How do you hold a protein surface that changes character every few residues? That is the problem here. The target is a DUF402 domain-containing protein from Blastocatellia, and the site we care about lies mostly on its strands. Thr20 and Thr22 are small and polar, Ile17, Phe39 and Phe41 are greasy, and Arg11 and Arg19 carry positive charge. The exposed backbone also offers hydrogen bonds to any partner that lines up with it.

Target sequence: MDQTIITVNSRKFDRSISRTWTCELVEADESLITLLGVFTFDVSHPNLGAIAQGTVSYEYFWQDRWYNVFRFHNPDGSLRNWYCNICMPPEFVGTTLDYIDLDIDIVIWPDGTREVLDRDEFAANAAAFKYPADIINNAETALSDVLAMIDNAEFPFS

Our binder is a 94-residue miniprotein. Its third helix and fifth strand, with the loop between them, cover most of the site, and a second patch around strand 4 reaches Phe41 and Ser44.

Starting binder sequence: MKITKKEFAQQLAEKLKAQGIEVDLDDEEIDEILEALGYDPDEDEIEEPDFSVSKDPHFGIKIEIEPPSPEVEEIIVALTQALNLQNVELKYLN

Backbone model:
């Protein structure tokens, strides 16, 4: 009874890998891939604060959506925050999950406070990498969709 | 200057060890990792990258690479998986 380990690659628009990590596969169906990651040491994040070693991340990747959602739990199991990435839909092949990050992130805290991050980076990268208009439109639609999910307390924000 | 893919993987493992990361890979395990990628560890070569490994308080492990290449990326990712590393950032210096 072994866990399947998934390699996750976050890529820039030119497809170079910016971040790579491993997660355990929790479940996958035709619409949603759920992964489980664990922070292996303390991290000091400028927007998220201190993230303790043992913090757990449930990572939700929809196979046809332009966002993913990470739900963080403190080592004691309590909810820490949600973190959303606006991205292109993932490619899941074998034990590797790849996605192209489109810069915009959203942080949501347990008290409902939220913050949309890096819109200026999105604008800069759209110019530098010459994002096609349909990519820009899908990213902006995805941002609106995530904000609506948060407002409606839809899974996984419930 | 060229090095074998095995030599690069060994250098990467040593730099990870230098940062206090537990690296429990012997030469035979490195061979298996490279062979699983479709490489010959002793004959396939790459241009020797200039690279560093450091702990990054923001993301965890940071690997800076000059020059970037798909083969270097692929070996880094494979070692990340073999070592079950959770937070690896790659930064490219052209």
């Amino acid at each position: 009874m072994d866990q399947t380990i998934i390699t996750v690659n976050s890529r820039k628009f030119d497809r170079s890998i910016s971040r790579t990590w491993t997660c355990e596969l929790v479940e996958a169906d035709e619409s949603l891939i759920t992964l489980l990651g664990v922070f292996t040491f303390d991290v000091s994040h400028p927007n998220l604060g201190a993230i303790a070693q043992g913090t757990v991340s449930y990572e939700y990747f929809w196979q046809d959506r332009w966002y993913n959602v990470f739900r963080f739990h403190n080592p004691d199991g309590s909810l820490r925050n949600w973190y959303c990435n606006i991205c292109m839909p993932p490619e899941f092949v074998g034990t590797t999950l790849d996605y192209i990050d489109l810069d915009i992130d959203i942080v949501i805290w347990p008290d409902g406070t939220r913050e949309v991050l890096d819109r200026d980076e999105f604008a800069a990268n759209a110019a530098a990498f010459k994002y096609p208009a349909d990519i820009i439109n899908n990213a902006e639609t995805a941002l609106s969709d995530v904000l609506a999910m948060i407002d409606n307390a839809e899974f996984p924000f419930s | 200057m060229k090095i074998t893919k095995k030599e690069f993987a060994q250098q990467l493992a040593e730099k990870l060890k230098a940062q206090g990361i537990e690296v429990d890979l012997d030469d035979e395990e490195i061979d298996e990792i490279l062979e699983a990628l479709g490489y010959d560890p002793d004959e396939d070569e790459i241009e020797e990258p200039d690279f560093s490994v450091s702990k990054d308080p923001h993301f965890g492990i940071k690997i800076e690479i000059e020059p970037p290449s798909p083969e270097v990326e692929e070996i880094i990712v494979a070692l990340t998986q073999a070592l079950n590393l959770q937070n690896v950032e790659l930064k490219y210096l052209n």

Please keep one thing in mind: the structures are models, the binding effects are estimates made from them, and no experiment has tested either. Each round tries a change on the best design so far.

## Round 1: V77Q

We begin on helix 3 of the binder, where Val77 rests against the target's Thr20. The substitution puts a longer, polar glutamine there. What would you expect?

V77Q is predicted to impair binding, so Val77 stays. The model doesn't settle on a reliable placement for Gln77. Probably a compact, greasy side chain suits this spot better than a long polar one.

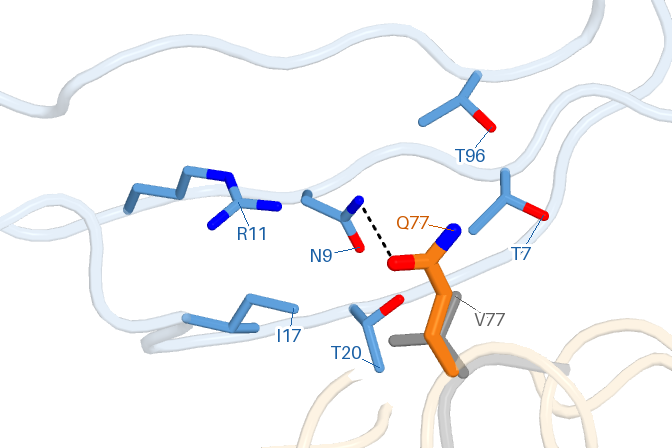
V77Q on binder helix 3, with the old side chain in gray, the new one in orange and target residues including Ile17 and Thr20 in blue. The close-ups each come from a single predicted structure, whose polar contacts are dashed; some don't hold up in repeat predictions, and the text doesn't count them.

## Round 2: N87Q

Now the loop after helix 3. Asn87 of the binder lies against the target's Phe39. Glutamine keeps the same amide group and adds one carbon of reach.

This version is predicted to bind more tightly, and it becomes the best design so far. Gln87 still covers Phe39, but now also touches Phe41, and its side chain hydrogen-bonds to the backbone of Thr40. The extra length is the likely reason.

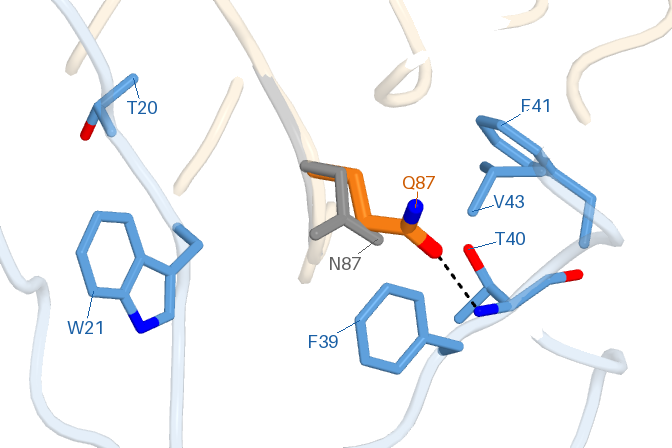
N87Q in the binder loop, near target residues Phe39, Thr40 and Phe41.

## Round 3: I61V

On strand 4, the binder's Ile61 packs against the target's Phe41. Valine is the same kind of side chain, one carbon shorter.

The variant scores below the best design so far, and Ile61 is kept. Val61 still meets Phe41, though presumably with less surface. The model also loses hydrogen bonds between the binder's Leu85 and the target's Thr22, some distance away, and the substitution doesn't obviously explain that.

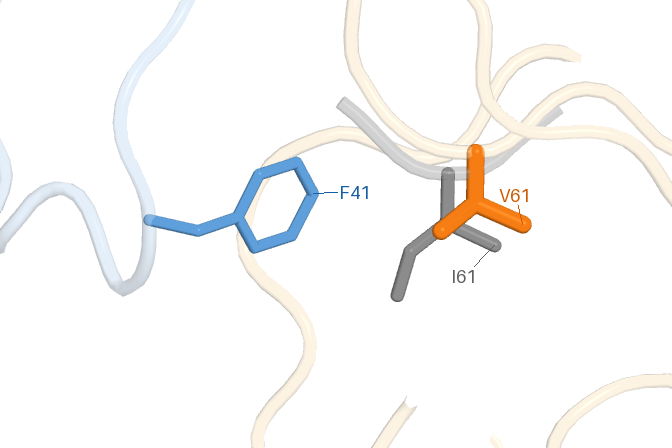
I61V on binder strand 4, facing target Phe41.

## Round 4: V88F

Val88 sits on strand 5 of the binder. Its backbone pairs with that of the target's Thr20, and its side chain packs on the same threonine. Here it becomes phenylalanine, much larger and aromatic.

V88F is expected to be a far weaker binder, and valine remains. No dependable position emerges for the new ring. Its bulk is the likely trouble, since the strand has to stay close to Thr20.

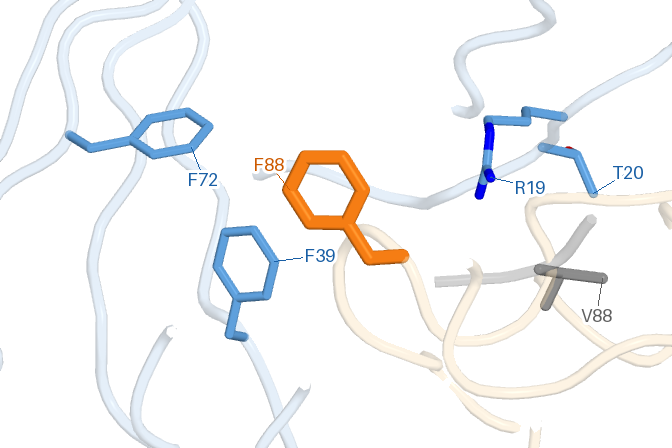
V88F laid onto the earlier design's pose, with target residues Arg19, Thr20 and Phe39.

## Round 5: T80Q

Back to helix 3, where the binder's Thr80 packs on the target's Thr20, one helical turn along from Val77. The substitution is again glutamine: still polar, but longer.

It is predicted to weaken binding greatly, so Thr80 stays. Once more the model can't place the glutamine with confidence. Both residues are polar, so size looks like the likelier problem.

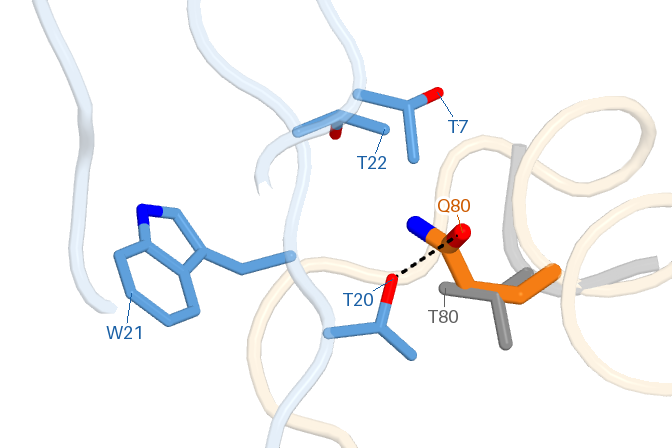
T80Q on binder helix 3, near target residues Thr20 and Thr22.

## Round 6: Q87F

We return to position 87. Gln87 touches Phe39 and Phe41 and hydrogen-bonds to the backbone of Thr40. With two aromatic rings on the target side, is phenylalanine a natural partner?

The model says no: Q87F is predicted to bind more weakly, and Gln87 holds its place. Phe87 packs on Phe39 and Val43, but the contact with Phe41 and the hydrogen bond to Thr40 are gone. So is a salt bridge between the binder's Glu89 and the target's Arg19. A plausible reading is that the added grease doesn't repay the lost polar contacts.

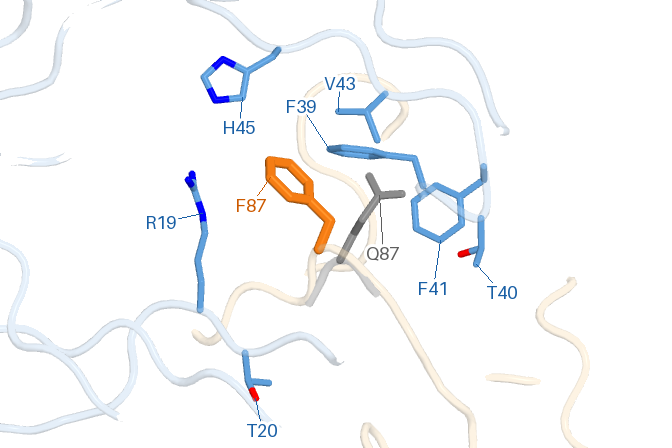
Q87F in the binder loop, near target residues Phe39, Thr40 and Val43.

## Round 7: L90Y

Leu90, on strand 5 of the binder, pairs through its backbone with the target's Ser18. The substitution brings in tyrosine, which is larger, aromatic and carries a hydroxyl.

Binding is predicted to suffer badly, and Leu90 stays. The tyrosine has no trustworthy placement in the model. Its size is a reasonable suspect, but the contacts can't confirm it.

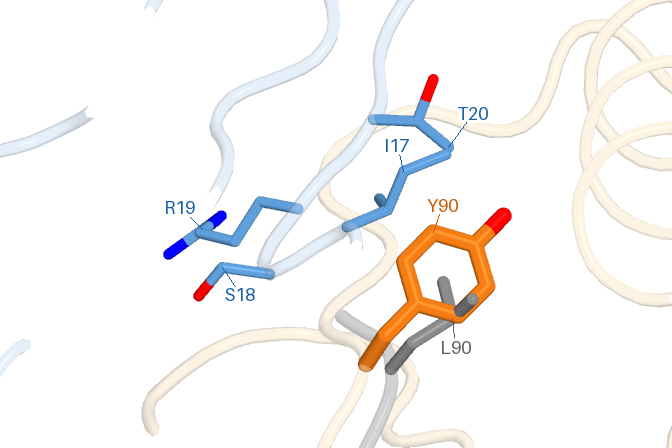
L90Y on binder strand 5, near target residues Ile17, Ser18 and Thr20.

## Round 8: L90M

Same position, gentler change. Methionine is about as greasy as leucine, but unbranched and more flexible.

L90M also scores below the best design so far, though the drop is smaller than with tyrosine, and leucine is kept. The backbone pairing with Ser18 survives, and Met90 even gains a contact with Ile17. Meanwhile the binder's Tyr92 loses its own packing on Ile17. That swap doesn't fully account for the result.

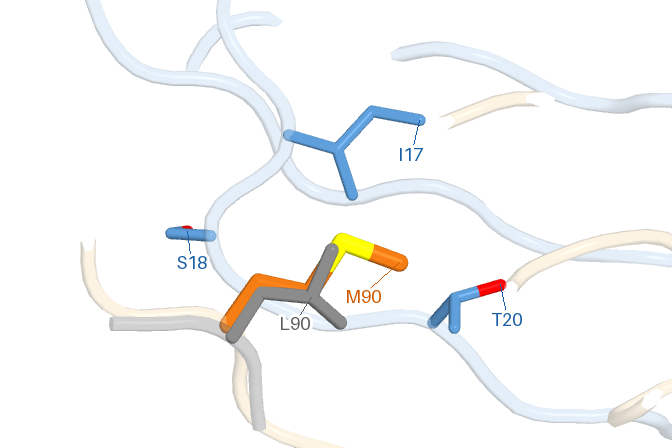
L90M on binder strand 5, near target residues Ile17 and Ser18.

## Round 9: Q81R

On helix 3, the binder's Gln81 hydrogen-bonds to the target's Thr7. Arginine is longer, positively charged and richer in hydrogen-bonding groups.

Q81R is predicted to strengthen binding and is carried forward. Arg81 keeps Thr7 and adds Thr95 and the backbone of Ile5, while packing on Ile5 and Thr22. One backbone hydrogen bond from Leu85 to Thr22 disappears. The likely gain is reach: one side chain now serves several polar partners.

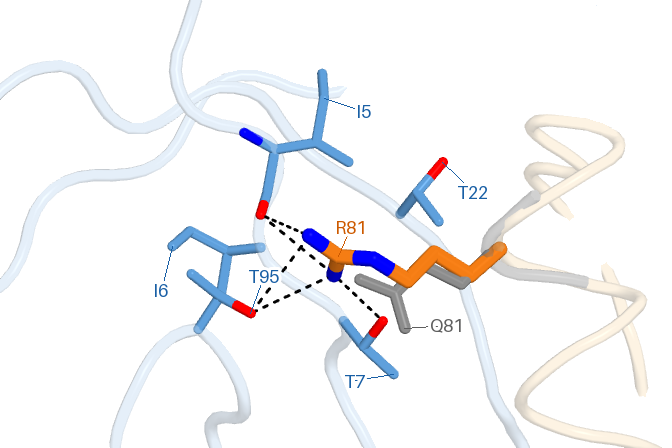
Q81R on binder helix 3, near target residues Ile5, Thr7, Thr22 and Thr95.

## Round 10: K55R + F59Y

Two substitutions arrive together. On strand 3, the binder's Lys55 has no steady contact with the target. On strand 4, Phe59 packs on the target's Arg19. They become arginine and tyrosine.

The pair is predicted to improve binding, and both changes join the best design so far. Arg55 now packs on Phe41, and Tyr59 still packs on Arg19. The new contact at Phe41 may help, but this round can't divide the credit between the two.

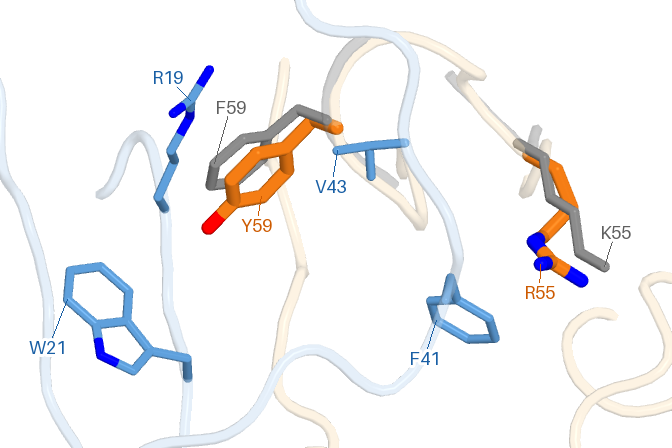
K55R and F59Y on binder strands 3 and 4, near target residues Arg19 and Phe41.

## Round 11: Q86I + V88T

Another pair. In the loop, the binder's Gln86 hydrogen-bonds to Thr22 and packs on Val38 and Thr40. On strand 5, Val88 pairs with and packs on Thr20. They become isoleucine and threonine.

Together they are expected to make a much weaker binder, and neither is kept. Thr88 preserves both contacts with Thr20. Ile86 packs on Val38, Phe39 and Phe41, but the hydrogen bond to Thr22 is lost, and Gln87 next door loses its hold on Phe41 and on the backbone of Thr40 and Phe41. Losing polar contacts probably matters, though the pair leaves open which change costs more.

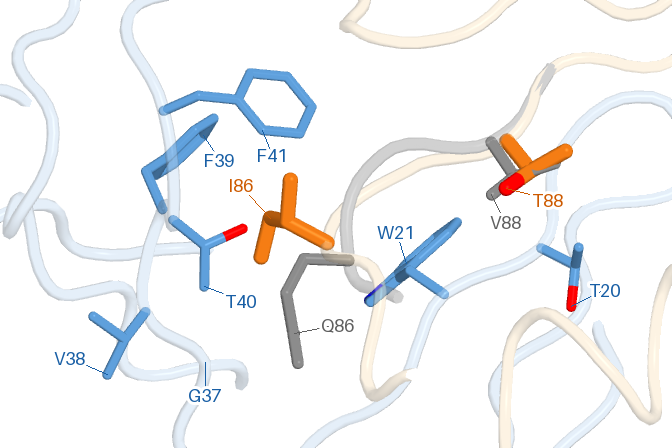
Q86I and V88T in the binder's loop and strand 5, near target residues Thr20, Val38, Phe39 and Phe41.

## Round 12: R55S + Y59R

Strands 3 and 4 again. Arg55 packs on Phe41 and Tyr59 on Arg19. The substitutions are serine, which is much shorter, and arginine, which is charged.

The double variant scores far below the best design so far, so Arg55 and Tyr59 remain. Neither new side chain finds a confident position. Arg59 would bring positive charge towards the target's Arg19, a likely source of repulsion, but the two effects can't be separated.

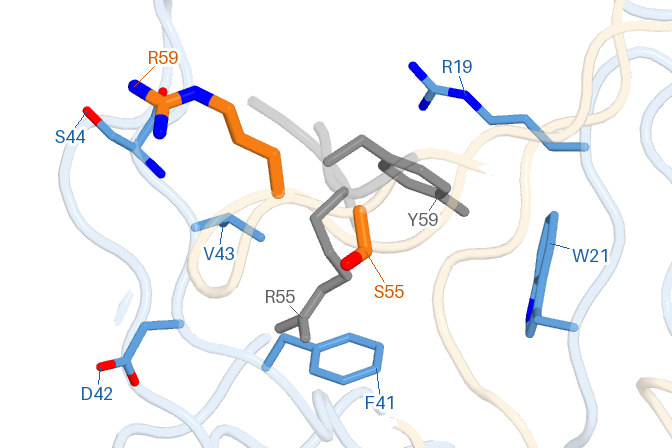
R55S and Y59R laid onto the earlier design's pose, near target residues Arg19 and Phe41.

## Round 13: Q86L

This time position 86 changes alone. Gln86, with its hydrogen bond to Thr22 and its packing on Val38 and Thr40, gives way to leucine, similar in size but without polar groups.

Binding is predicted to be much weaker, and Gln86 stays. Leu86 packs on Trp21 and Phe39, yet the Thr22 hydrogen bond goes, and Gln87 again loses its contacts with Phe41 and the backbone there. The likely lesson is that grease can't replace the amide here.

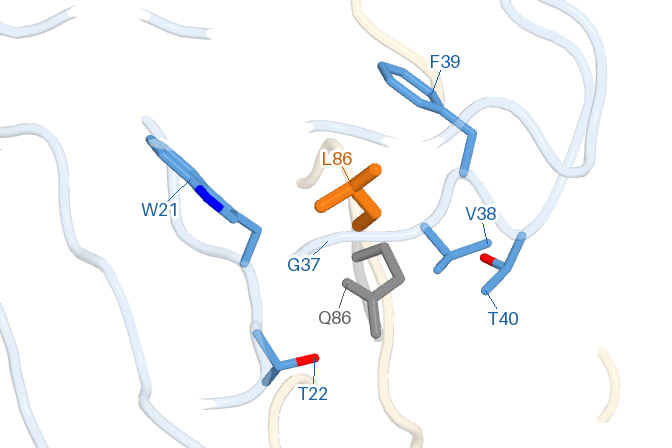
Q86L in the binder loop, near target residues Trp21, Thr22 and Phe39.

## Round 14: R81M

Arg81 hydrogen-bonds to Thr7, Thr95 and the backbone of Ile5, and packs on Ile5 and Thr22. Methionine is also long and flexible, but has no charge. Is length enough?

Apparently not: R81M is predicted to weaken binding severely, and arginine is retained. Met81 still packs on Ile5 and Thr22, but every hydrogen bond from this side chain is gone. The binder's Glu73 also loses a salt bridge with Arg11, and Leu85 its backbone pairing with Thr22. The missing polar groups are the simplest explanation.

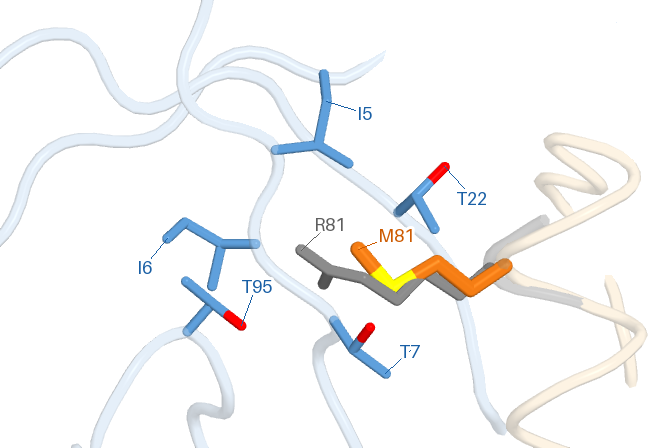
R81M on binder helix 3, near target residues Ile5, Thr7, Thr22 and Thr95.

## Round 15: P68K

Pro68 sits in a binder loop and makes no steady contact with the target. Lysine brings length and a positive charge.

P68K is predicted to bind about as well as the best design so far, so the proline stays. Lys68 does form a salt bridge with the target's Asp14 and packs on Ser16. Perhaps a charge pair at the edge of the site adds little; the contacts alone don't say why.

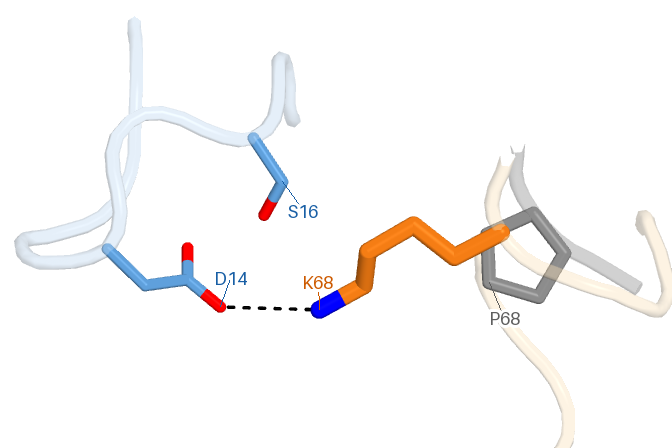
P68K in a binder loop, near target residues Asp14 and Ser16.

## Where the design ends up

The overall best is the design from round 10, carrying N87Q, Q81R, K55R and F59Y. It is predicted to bind far more tightly than the starting binder.

Final binder sequence: MKITKKEFAQQLAEKLKAQGIEVDLDDEEIDEILEALGYDPDEDEIEEPDFSVSRDPHYGIKIEIEPPSPEVEEIIVALTRALNLQQVELKYLN

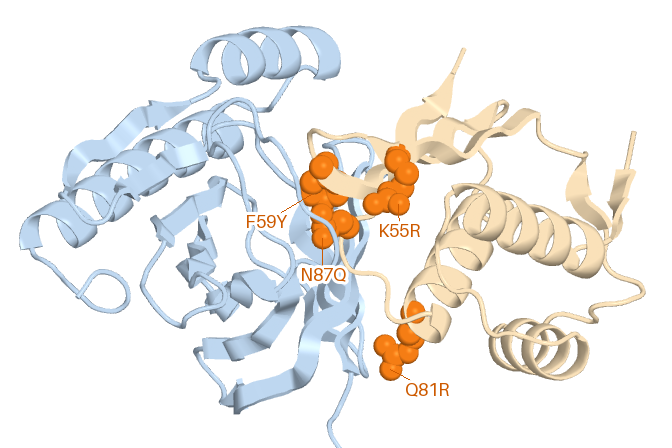
The whole final complex, target in pale blue and binder in pale orange, with the changed side chains as orange spheres.

## What this target wants from a binder

The predictions favor a binder that matches the site's mixed character. Facing Thr20, they favor Val77 and Thr80 on the helix over the longer glutamine. On strand 5, which pairs with the target's backbone, they favor Val88 over phenylalanine and Leu90 over tyrosine or methionine; threonine at 88 was only tried alongside another change, so it remains an open question.

In the loop, they favor glutamine at both 86 and 87. These side chains reach polar groups while lying against greasy neighbors, and purely greasy replacements score lower even when they find new packing. At 81, arginine is favored over glutamine and methionine, which suggests that reach and hydrogen bonding both count.

Around Phe41, Ile61 is favored over valine. Arg55 and Tyr59 do well as a pair, but their separate shares are unknown. Position 68 looks tolerant, and a new salt bridge there brings no predicted gain.

So avoid bulk against Thr20, and avoid trading a hydrogen bond for grease in the loop. And don't judge a substitution by its new contacts alone: look also at what its neighbors lose.